User: The target is GrpE from Candidatus Paracaedibacteraceae: MSEKEQDEILETEETTESVEPDLQAELDKMKDQWLRAVAELDNTRRRAQKDREDALKYAVSNFSRDILSVYDSLSKASEMAATVTGISDEMKGFLDGVNLTLSELNNVFGRYGIQIINPENQAFDPNFHQAMFEVPTSDVEPGQVVQVMQVGFTLHDRLLRPALVGVSKKS
The starting minibinder is: LPIISAIISGTPPTPAERRRLRRRARRLETAIFRLLRRIIRRRRRGEGDSEETEELQEELAELRFEFIEVVTELMR

Folding the sequences together gives this model.
Amino acid sequence: MSEKEQDEILETEETTESVEPDLQAELDKMKDQWLRAVAELDNTRRRAQKDREDALKYAVSNFSRDILSVYDSLSKASEMAATVTGISDEMKGFLDGVNLTLSELNNVFGRYGIQIINPENQAFDPNFHQAMFEVPTSDVEPGQVVQVMQVGFTLHDRLLRPALVGVSKKS
Amino acid sequence: LPIISAIISGTPPTPAERRRLRRRARRLETAIFRLLRRIIRRRRRGEGDSEETEELQEELAELRFEFIEVVTELMR
């Protein structure tokens, strides 16, 4: 068998392949579609993983907002306890228990990524603070927080509630 | 906090009660302004640790708590 007969056989197979140019173009098109589908699946998987991680990170958001009123009440009790004088040992023990409870609640908040916003004597920041009123004064720079009316909180990088503040302004 | 508990467990404020709460909030705001200006001025004069300044701060704390109660009820 000469090289010419092998070349014809190879050409016949290539001619068979050439006779089917629509099949090769169709195979290339299907390969492109498959590669795009694989890329879309991978993008979907990455997004789904990110969404799950975010859902776990922020799962406590609604509960955390609801518990803040308990914090406010406990914080009020603790602040009032600091002004009491001439009390019995039993009452002192009770007030110490209130302060310990507030300390424990702060520790729990820290473990869950809940952080306090208490911007006393800081510049007003509308991303984290809400001005309830403006105080005309020349004794501090304008736009400073002169009174925190209610503390704010974040959960990780999200605002649970702003700090409610009084802000200085030019008299 | 019995007054706040009774209001919260009962019904939202009526329109007449809302008007009274708004007036009370404005009076509290005015009183808070006066105290804050006095406290700020005393701190700048180096009198921030005086007994008189502590008395002003205690009065401010009472007004602050009442103001937050009134505003909270208005938001119901």
How does it sit?

Advisor: Its second helix lies along the target's strands, with binder Glu29, Ile32, Phe33 and Leu36 around target Phe133, and Ile40 against target Asp139 and Val146. Its third helix covers target Met132 and Met149 and forms salt bridges with target Lys76 and Glu79. All structures and outcomes here are computed predictions, not measurements. Every substitution is in the binder, and each candidate is built on and compared with the incumbent, the best design so far.

User: With Arg27Glu, Ile40Leu and Phe67Tyr, is the predicted binder stronger or weaker than the start?

Advisor: Much stronger, so it becomes the incumbent. Leu40 keeps target Val146 and trades Asp139 for Thr137, plausibly a better neighbour for a nonpolar side chain. Tyr67 touches target Met132, Phe133 and Met149 as Phe67 does, and position 27 stays off the interface. No single substitution can be credited.

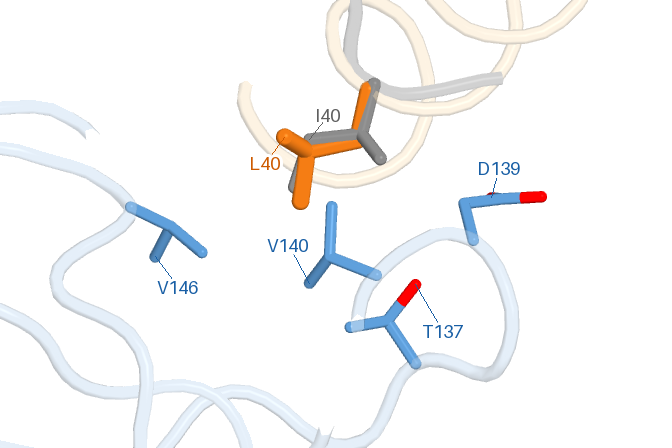
Ile40Leu is shown near target Thr137, Asp139 and Val146, with the old side chain gray, the new one orange and target residues blue. Dashes in these pictures mark polar contacts in a single prediction; only those that persist from model to model count as bonds in the text.

User: What do Leu40Arg and Arg44Lys do to predicted affinity?

Advisor: They reduce it sharply. Arg40 gives up leucine's packing on target Thr137 and Val146 and only grazes Asp139. Lys44 keeps the salt bridge to that aspartate but not the packing. Adding charge seems a poor trade for a nonpolar fit.

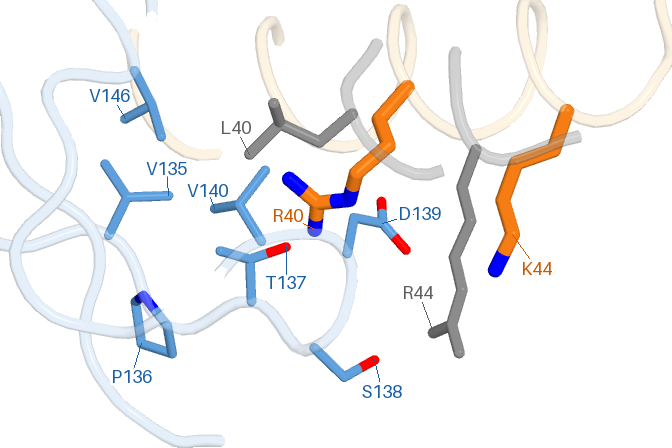
Leu40Arg and Arg44Lys are shown with target Thr137, Asp139 and Val146.

User: Up, down or flat: where do Leu63Ala and Arg64Lys send modelled binding?

Advisor: Down. Position 63 has no lasting target contact either way. Lys64 still pairs with target Glu79 and touches Met149, but loses the hydrogen bond to the Met149 backbone. Arginine's branched tip may serve both partners better than a single amine can.

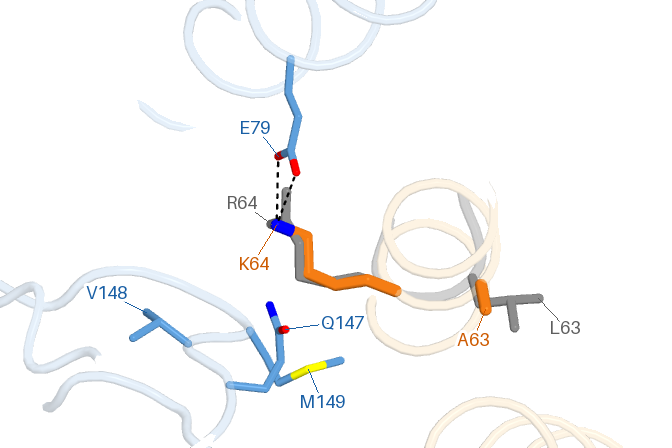
Arg64Lys and Leu63Ala are shown with target Glu79 and Met149.

User: Do Glu29Tyr, Leu40Met and Glu58Asp enhance predicted affinity?

Advisor: No, it is greatly diminished. In the incumbent, Glu29 rests on target Phe133, Leu40 on Thr137 and Val146, and Glu58 on Thr83. The candidate has no reliable placement, so contacts cannot explain the loss.

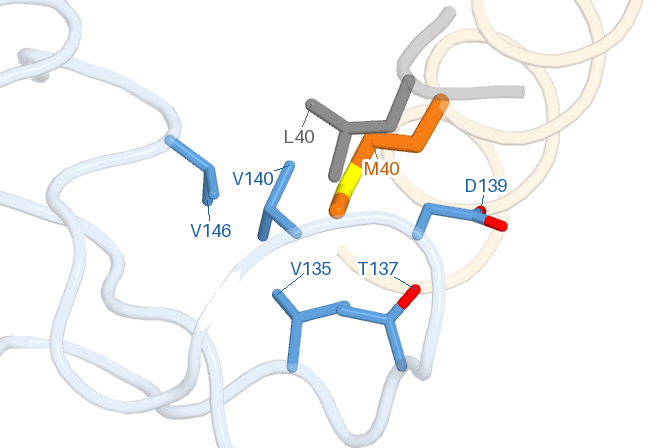
Leu40Met is shown near target Thr137 and Val146.

User: Do Leu36Ile and Glu58Arg make a stronger or weaker binder in the prediction?

Advisor: Neither; it is about equivalent, and the incumbent stays. Ile36 adds target Phe133, Val135 and Val146 to leucine's contact with Gln147, while position 58 touches target Thr83 with either charge. Touching more residues need not mean fitting better.

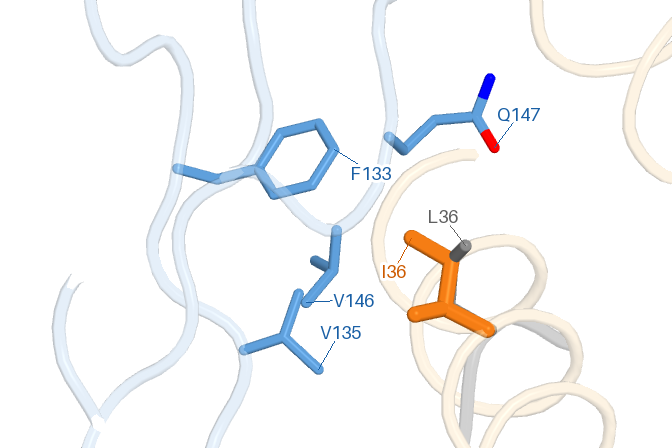
Leu36Ile is shown among target Phe133, Val135, Val146 and Gln147.

User: What happens to computed affinity with Ile32Phe and Leu40Asn?

Advisor: It falls steeply, and the pose becomes uncertain. Ile32 normally meets target Phe133, where a bulky ring might crowd, and asparagine puts a polar group in Leu40's place beside target Val146. Either could be responsible.

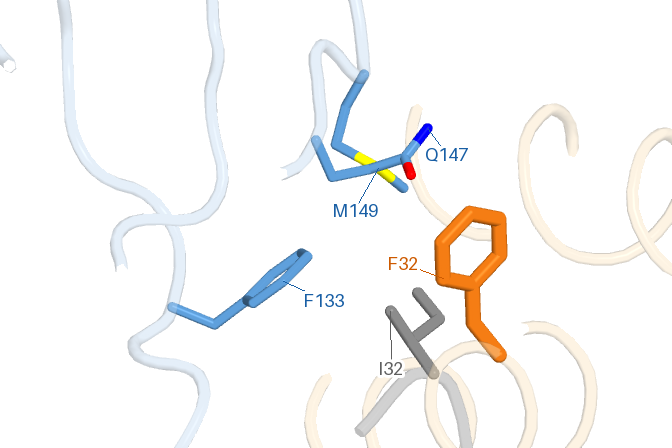
Ile32Phe is shown with target Phe133, Gln147 and Met149.

User: Is predicted binding up, down or flat with Ile32Val, Arg44Ser and Arg64Met?

Advisor: Far down, with no dependable pose. Valine offers less surface to target Phe133, while serine and methionine cannot supply the arginines' salt bridges to target Asp139 and Glu79. Losing both charge pairs is a plausible cause.

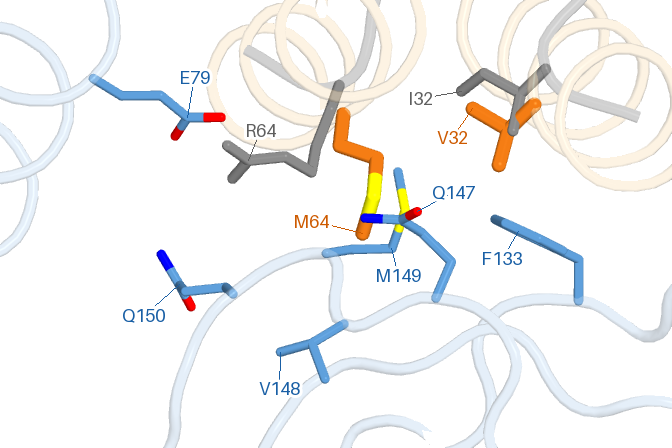
Arg64Met and Ile32Val are laid onto the earlier design's pose near target Glu79, Phe133 and Met149.

User: Is affinity expected to be enhanced by Phe33Ile and Gly48Ala?

Advisor: Yes, greatly, and this candidate becomes the incumbent. Ile33 touches target Phe133 and Val135 just as Phe33 does. Binder Leu36 gains target Val135 and binder Arg41 pairs with target Asp139, though binder Arg37 and Tyr67 lose some packing. The smaller isoleucine may let the helix settle closer, or Ala48, in a loop off the interface, may stiffen the binder. The two effects are not separated.

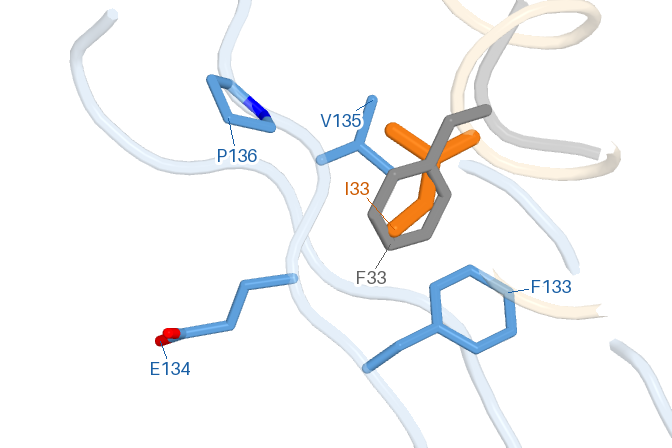
Phe33Ile is shown beside target Phe133 and Val135.

User: Is the Leu40Glu and Arg64Thr candidate modelled as stronger or weaker than that incumbent?

Advisor: Much weaker, and it cannot be placed with confidence. Glutamate would bring negative charge near target Val146 and the acidic Asp139, while threonine cannot replace Arg64's salt bridge to target Glu79.

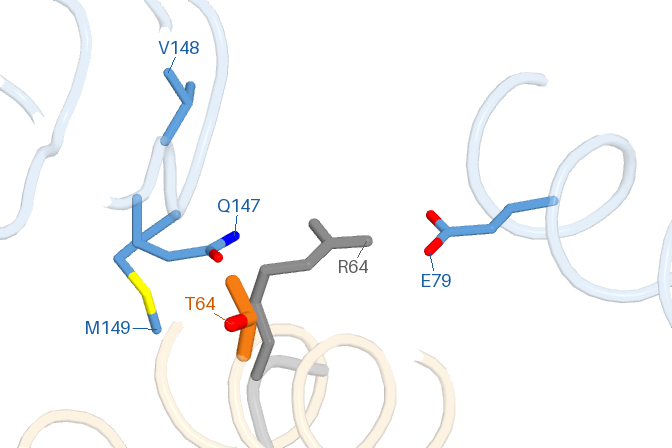
Arg64Thr is laid onto the earlier design's pose near target Glu79 and Met149.

User: What do Ile33His and Arg37Ile do to expected affinity?

Advisor: They reduce it substantially. His33 keeps target Phe133 but leaves Val135. Ile37 reaches that valine but loses arginine's hydrogen bond to the backbone of target Pro136. Binder Leu36, Leu40 and Arg41 also lose contacts, suggesting a looser fit along the helix.

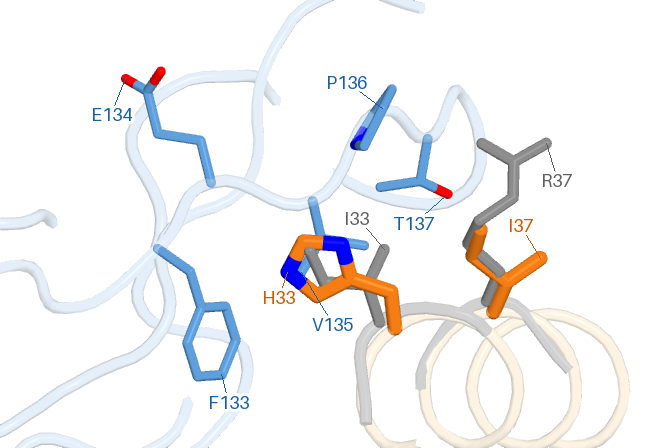
Ile33His and Arg37Ile are shown with target Phe133, Val135 and Pro136.

User: Up, down or flat for predicted binding with Ile33Glu, Leu40Gln and Phe65Glu?

Advisor: Far down, with no trustworthy pose. Polar groups replace the nonpolar side chains resting on target Phe133 and Val135, Thr137 and Val146, and Lys76 and Glu79. This probably strips away too much hydrophobic packing.

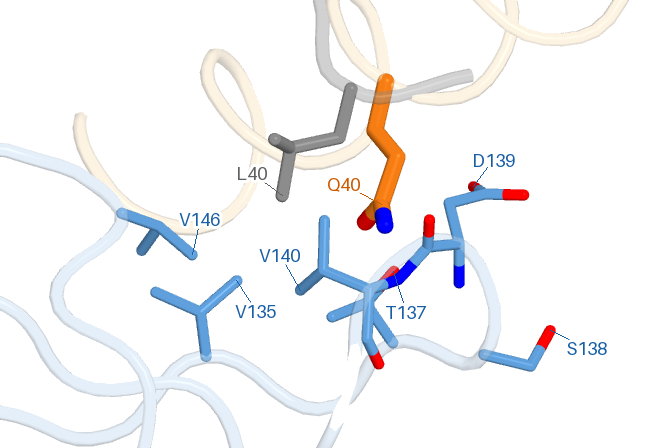
Leu40Gln is laid onto the earlier design's pose near target Thr137 and Val146.

User: Do Leu36Ile and Arg44Glu give enhanced affinity in the prediction?

Advisor: No, it is comparable, so the incumbent stays. Ile36 keeps leucine's partners and adds target Val146. Glu44 puts like charge beside target Asp139, losing Arg44's salt bridge and its hydrogen bond to the backbone of target Ser138. Binder Arg41 loses its salt bridge too. Those pairs may matter little, or new packing elsewhere may compensate.

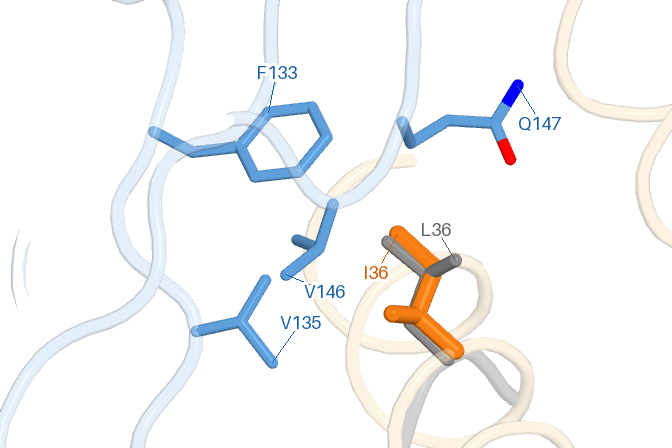
Leu36Ile is shown with target Phe133, Val135, Val146 and Gln147.

User: Do Glu29Gln, Arg43Lys and Ile68Ala yield a stronger or weaker predicted binder?

Advisor: A weaker one. Gln29 still touches target Phe133, and Lys43 loses only a glancing contact with target Glu120. Ala68 hardly reaches target Met149, whereas Ile68 rests on both Met149 and Gln150. Binder Arg64 also loses its backbone hydrogen bond, so the gap at position 68 is the likeliest cause.

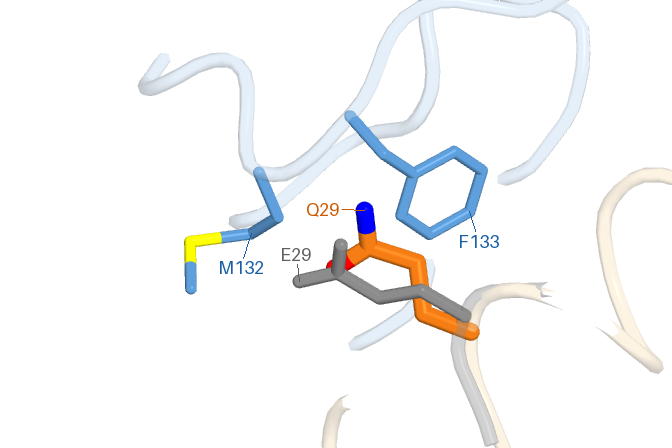
Glu29Gln is shown near target Met132 and Phe133.

User: How does computed affinity respond to Arg37Asn, Leu40Phe and Phe65Asp?

Advisor: It drops heavily. Asn37 keeps the hydrogen bond to target Pro136 and adds one to Thr137, and Phe40 spreads onto target Asp139 and Val140. However, binder Leu36 leaves target Phe133 and Val135, perhaps levered away by the larger ring. Asp65 keeps target Lys76 but loses Glu79.

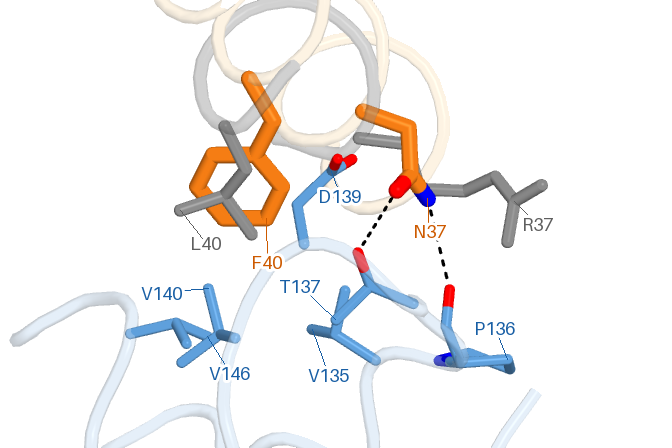
Leu40Phe and Arg37Asn are shown with target Pro136, Thr137, Val140 and Val146.

User: With just Leu40Gln and Phe65Glu, is modelled binding up, down or flat?

Advisor: Far down. Gln40 hydrogen-bonds to target Thr137 and touches Asp139, but abandons Val146. Glu65 forms a salt bridge with target Lys76, yet sits near the like-charged Glu79. The new polar bonds apparently do not repay the lost nonpolar packing.

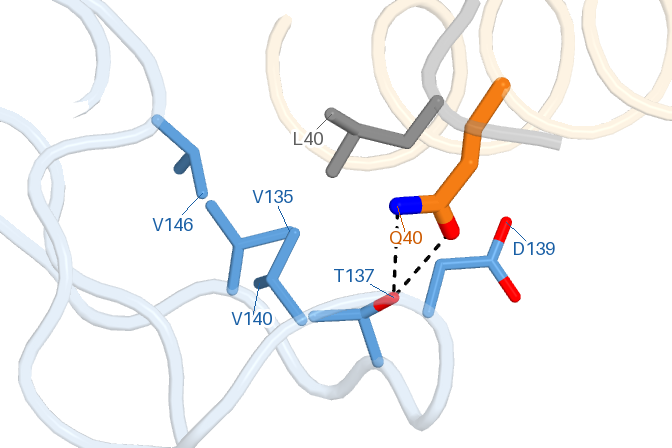
Leu40Gln is shown with target Thr137, Asp139 and Val146.

User: Does Leu40Gln with Arg64Lys enhance expected affinity?

Advisor: No, it is diminished. Gln40 again trades target Val146 for a hydrogen bond to Thr137, and Lys64 again keeps target Glu79 but misses the Met149 backbone. The decline is milder than when Gln40 accompanies Glu65, suggesting that Phe65Glu costs more than Arg64Lys.

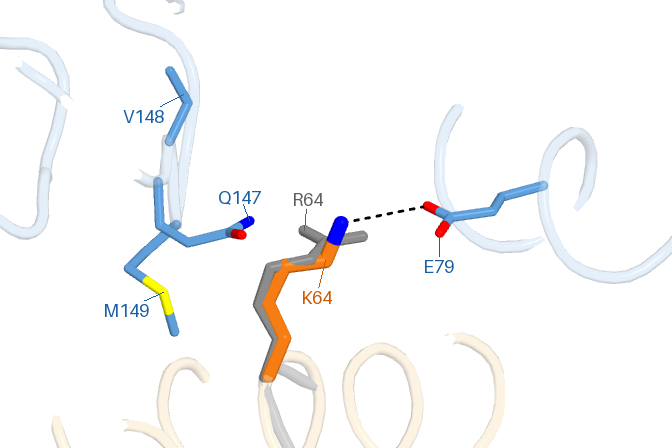
Arg64Lys is shown beside target Glu79 and Met149.

User: Is the Ala61Val and Ile68His candidate predicted to be stronger or weaker?

Advisor: Weaker. Val61 rests on target Glu79, which alanine only brushes. His68 hydrogen-bonds to target Gln150 but leaves Met149, and binder Arg64 loses its backbone bond there. As with Ala68, this suggests that Ile68 both covers Met149 and helps position Arg64.

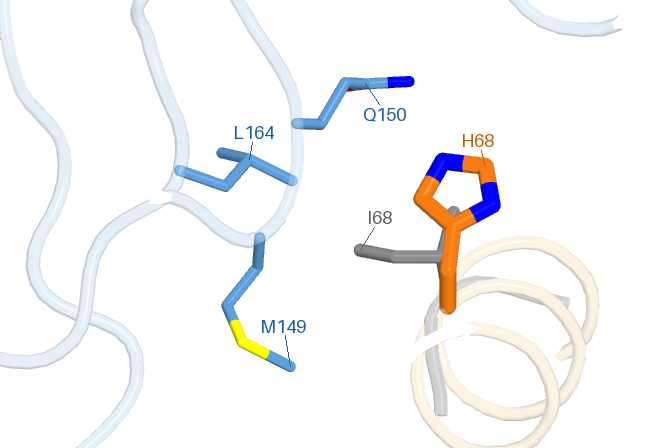
Ile68His is shown with target Met149, Gln150 and Leu164.

User: What do Arg37Thr, Arg64Tyr and Ile68Trp do to predicted affinity?

Advisor: They reduce it greatly and leave the pose unresolved. The arginines that bond to target Pro136, Glu79 and Met149 are gone, and two large rings may crowd the space beside Met149, though that is conjecture.

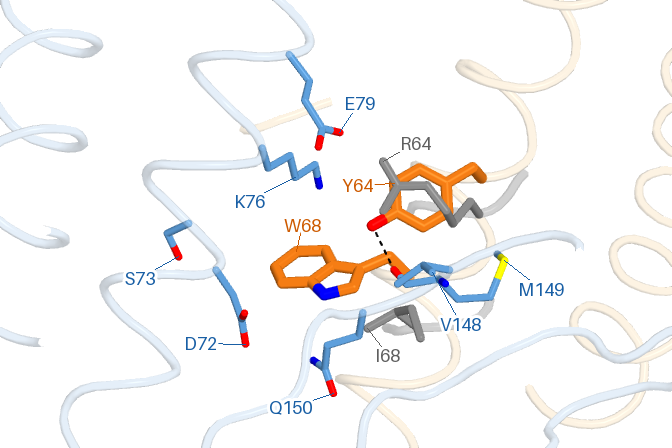
Arg64Tyr and Ile68Trp are shown near target Lys76, Glu79, Met149 and Gln150.

User: Which design is best overall?

Advisor: The one carrying Arg27Glu, Phe33Ile, Ile40Leu, Gly48Ala and Phe67Tyr. It is predicted to bind far better than the start, with a confidently modelled interface. Its sequence is: LPIISAIISGTPPTPAERRRLRRRARELETAIIRLLRRILRRRRRGEADSEETEELQEELAELRFEYIEVVTELMR

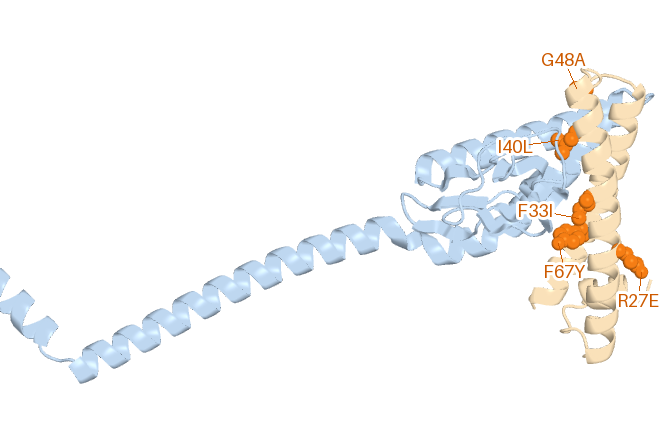
The whole final complex is shown with the target pale blue, the binder pale orange and side chains differing from the start as orange spheres.

User: What does this target want from a binder?

Advisor: The predictions favor medium-sized aliphatic side chains along the binder's second helix: Ile32 and Ile33 on target Phe133, leucine or isoleucine at 36 near target Val135 and Gln147, and Leu40 on target Thr137 and Val146. Binder Arg37 adds a hydrogen bond to the backbone of target Pro136.

On the third helix, they favor Arg64 linking target Glu79 to the Met149 backbone, Phe65 over target Lys76 and Glu79, and Tyr67 and Ile68 covering target Met132, Met149 and Gln150. The charges at binder positions 44 and 58 appear more negotiable.

Because substitutions come in groups, each preference is an inference. The predictions argue against polar residues at binder position 33, polar, charged or bulky ones at 40, acids at 65, and replacing Arg64 or Ile68, even when the replacement offers a new hydrogen bond.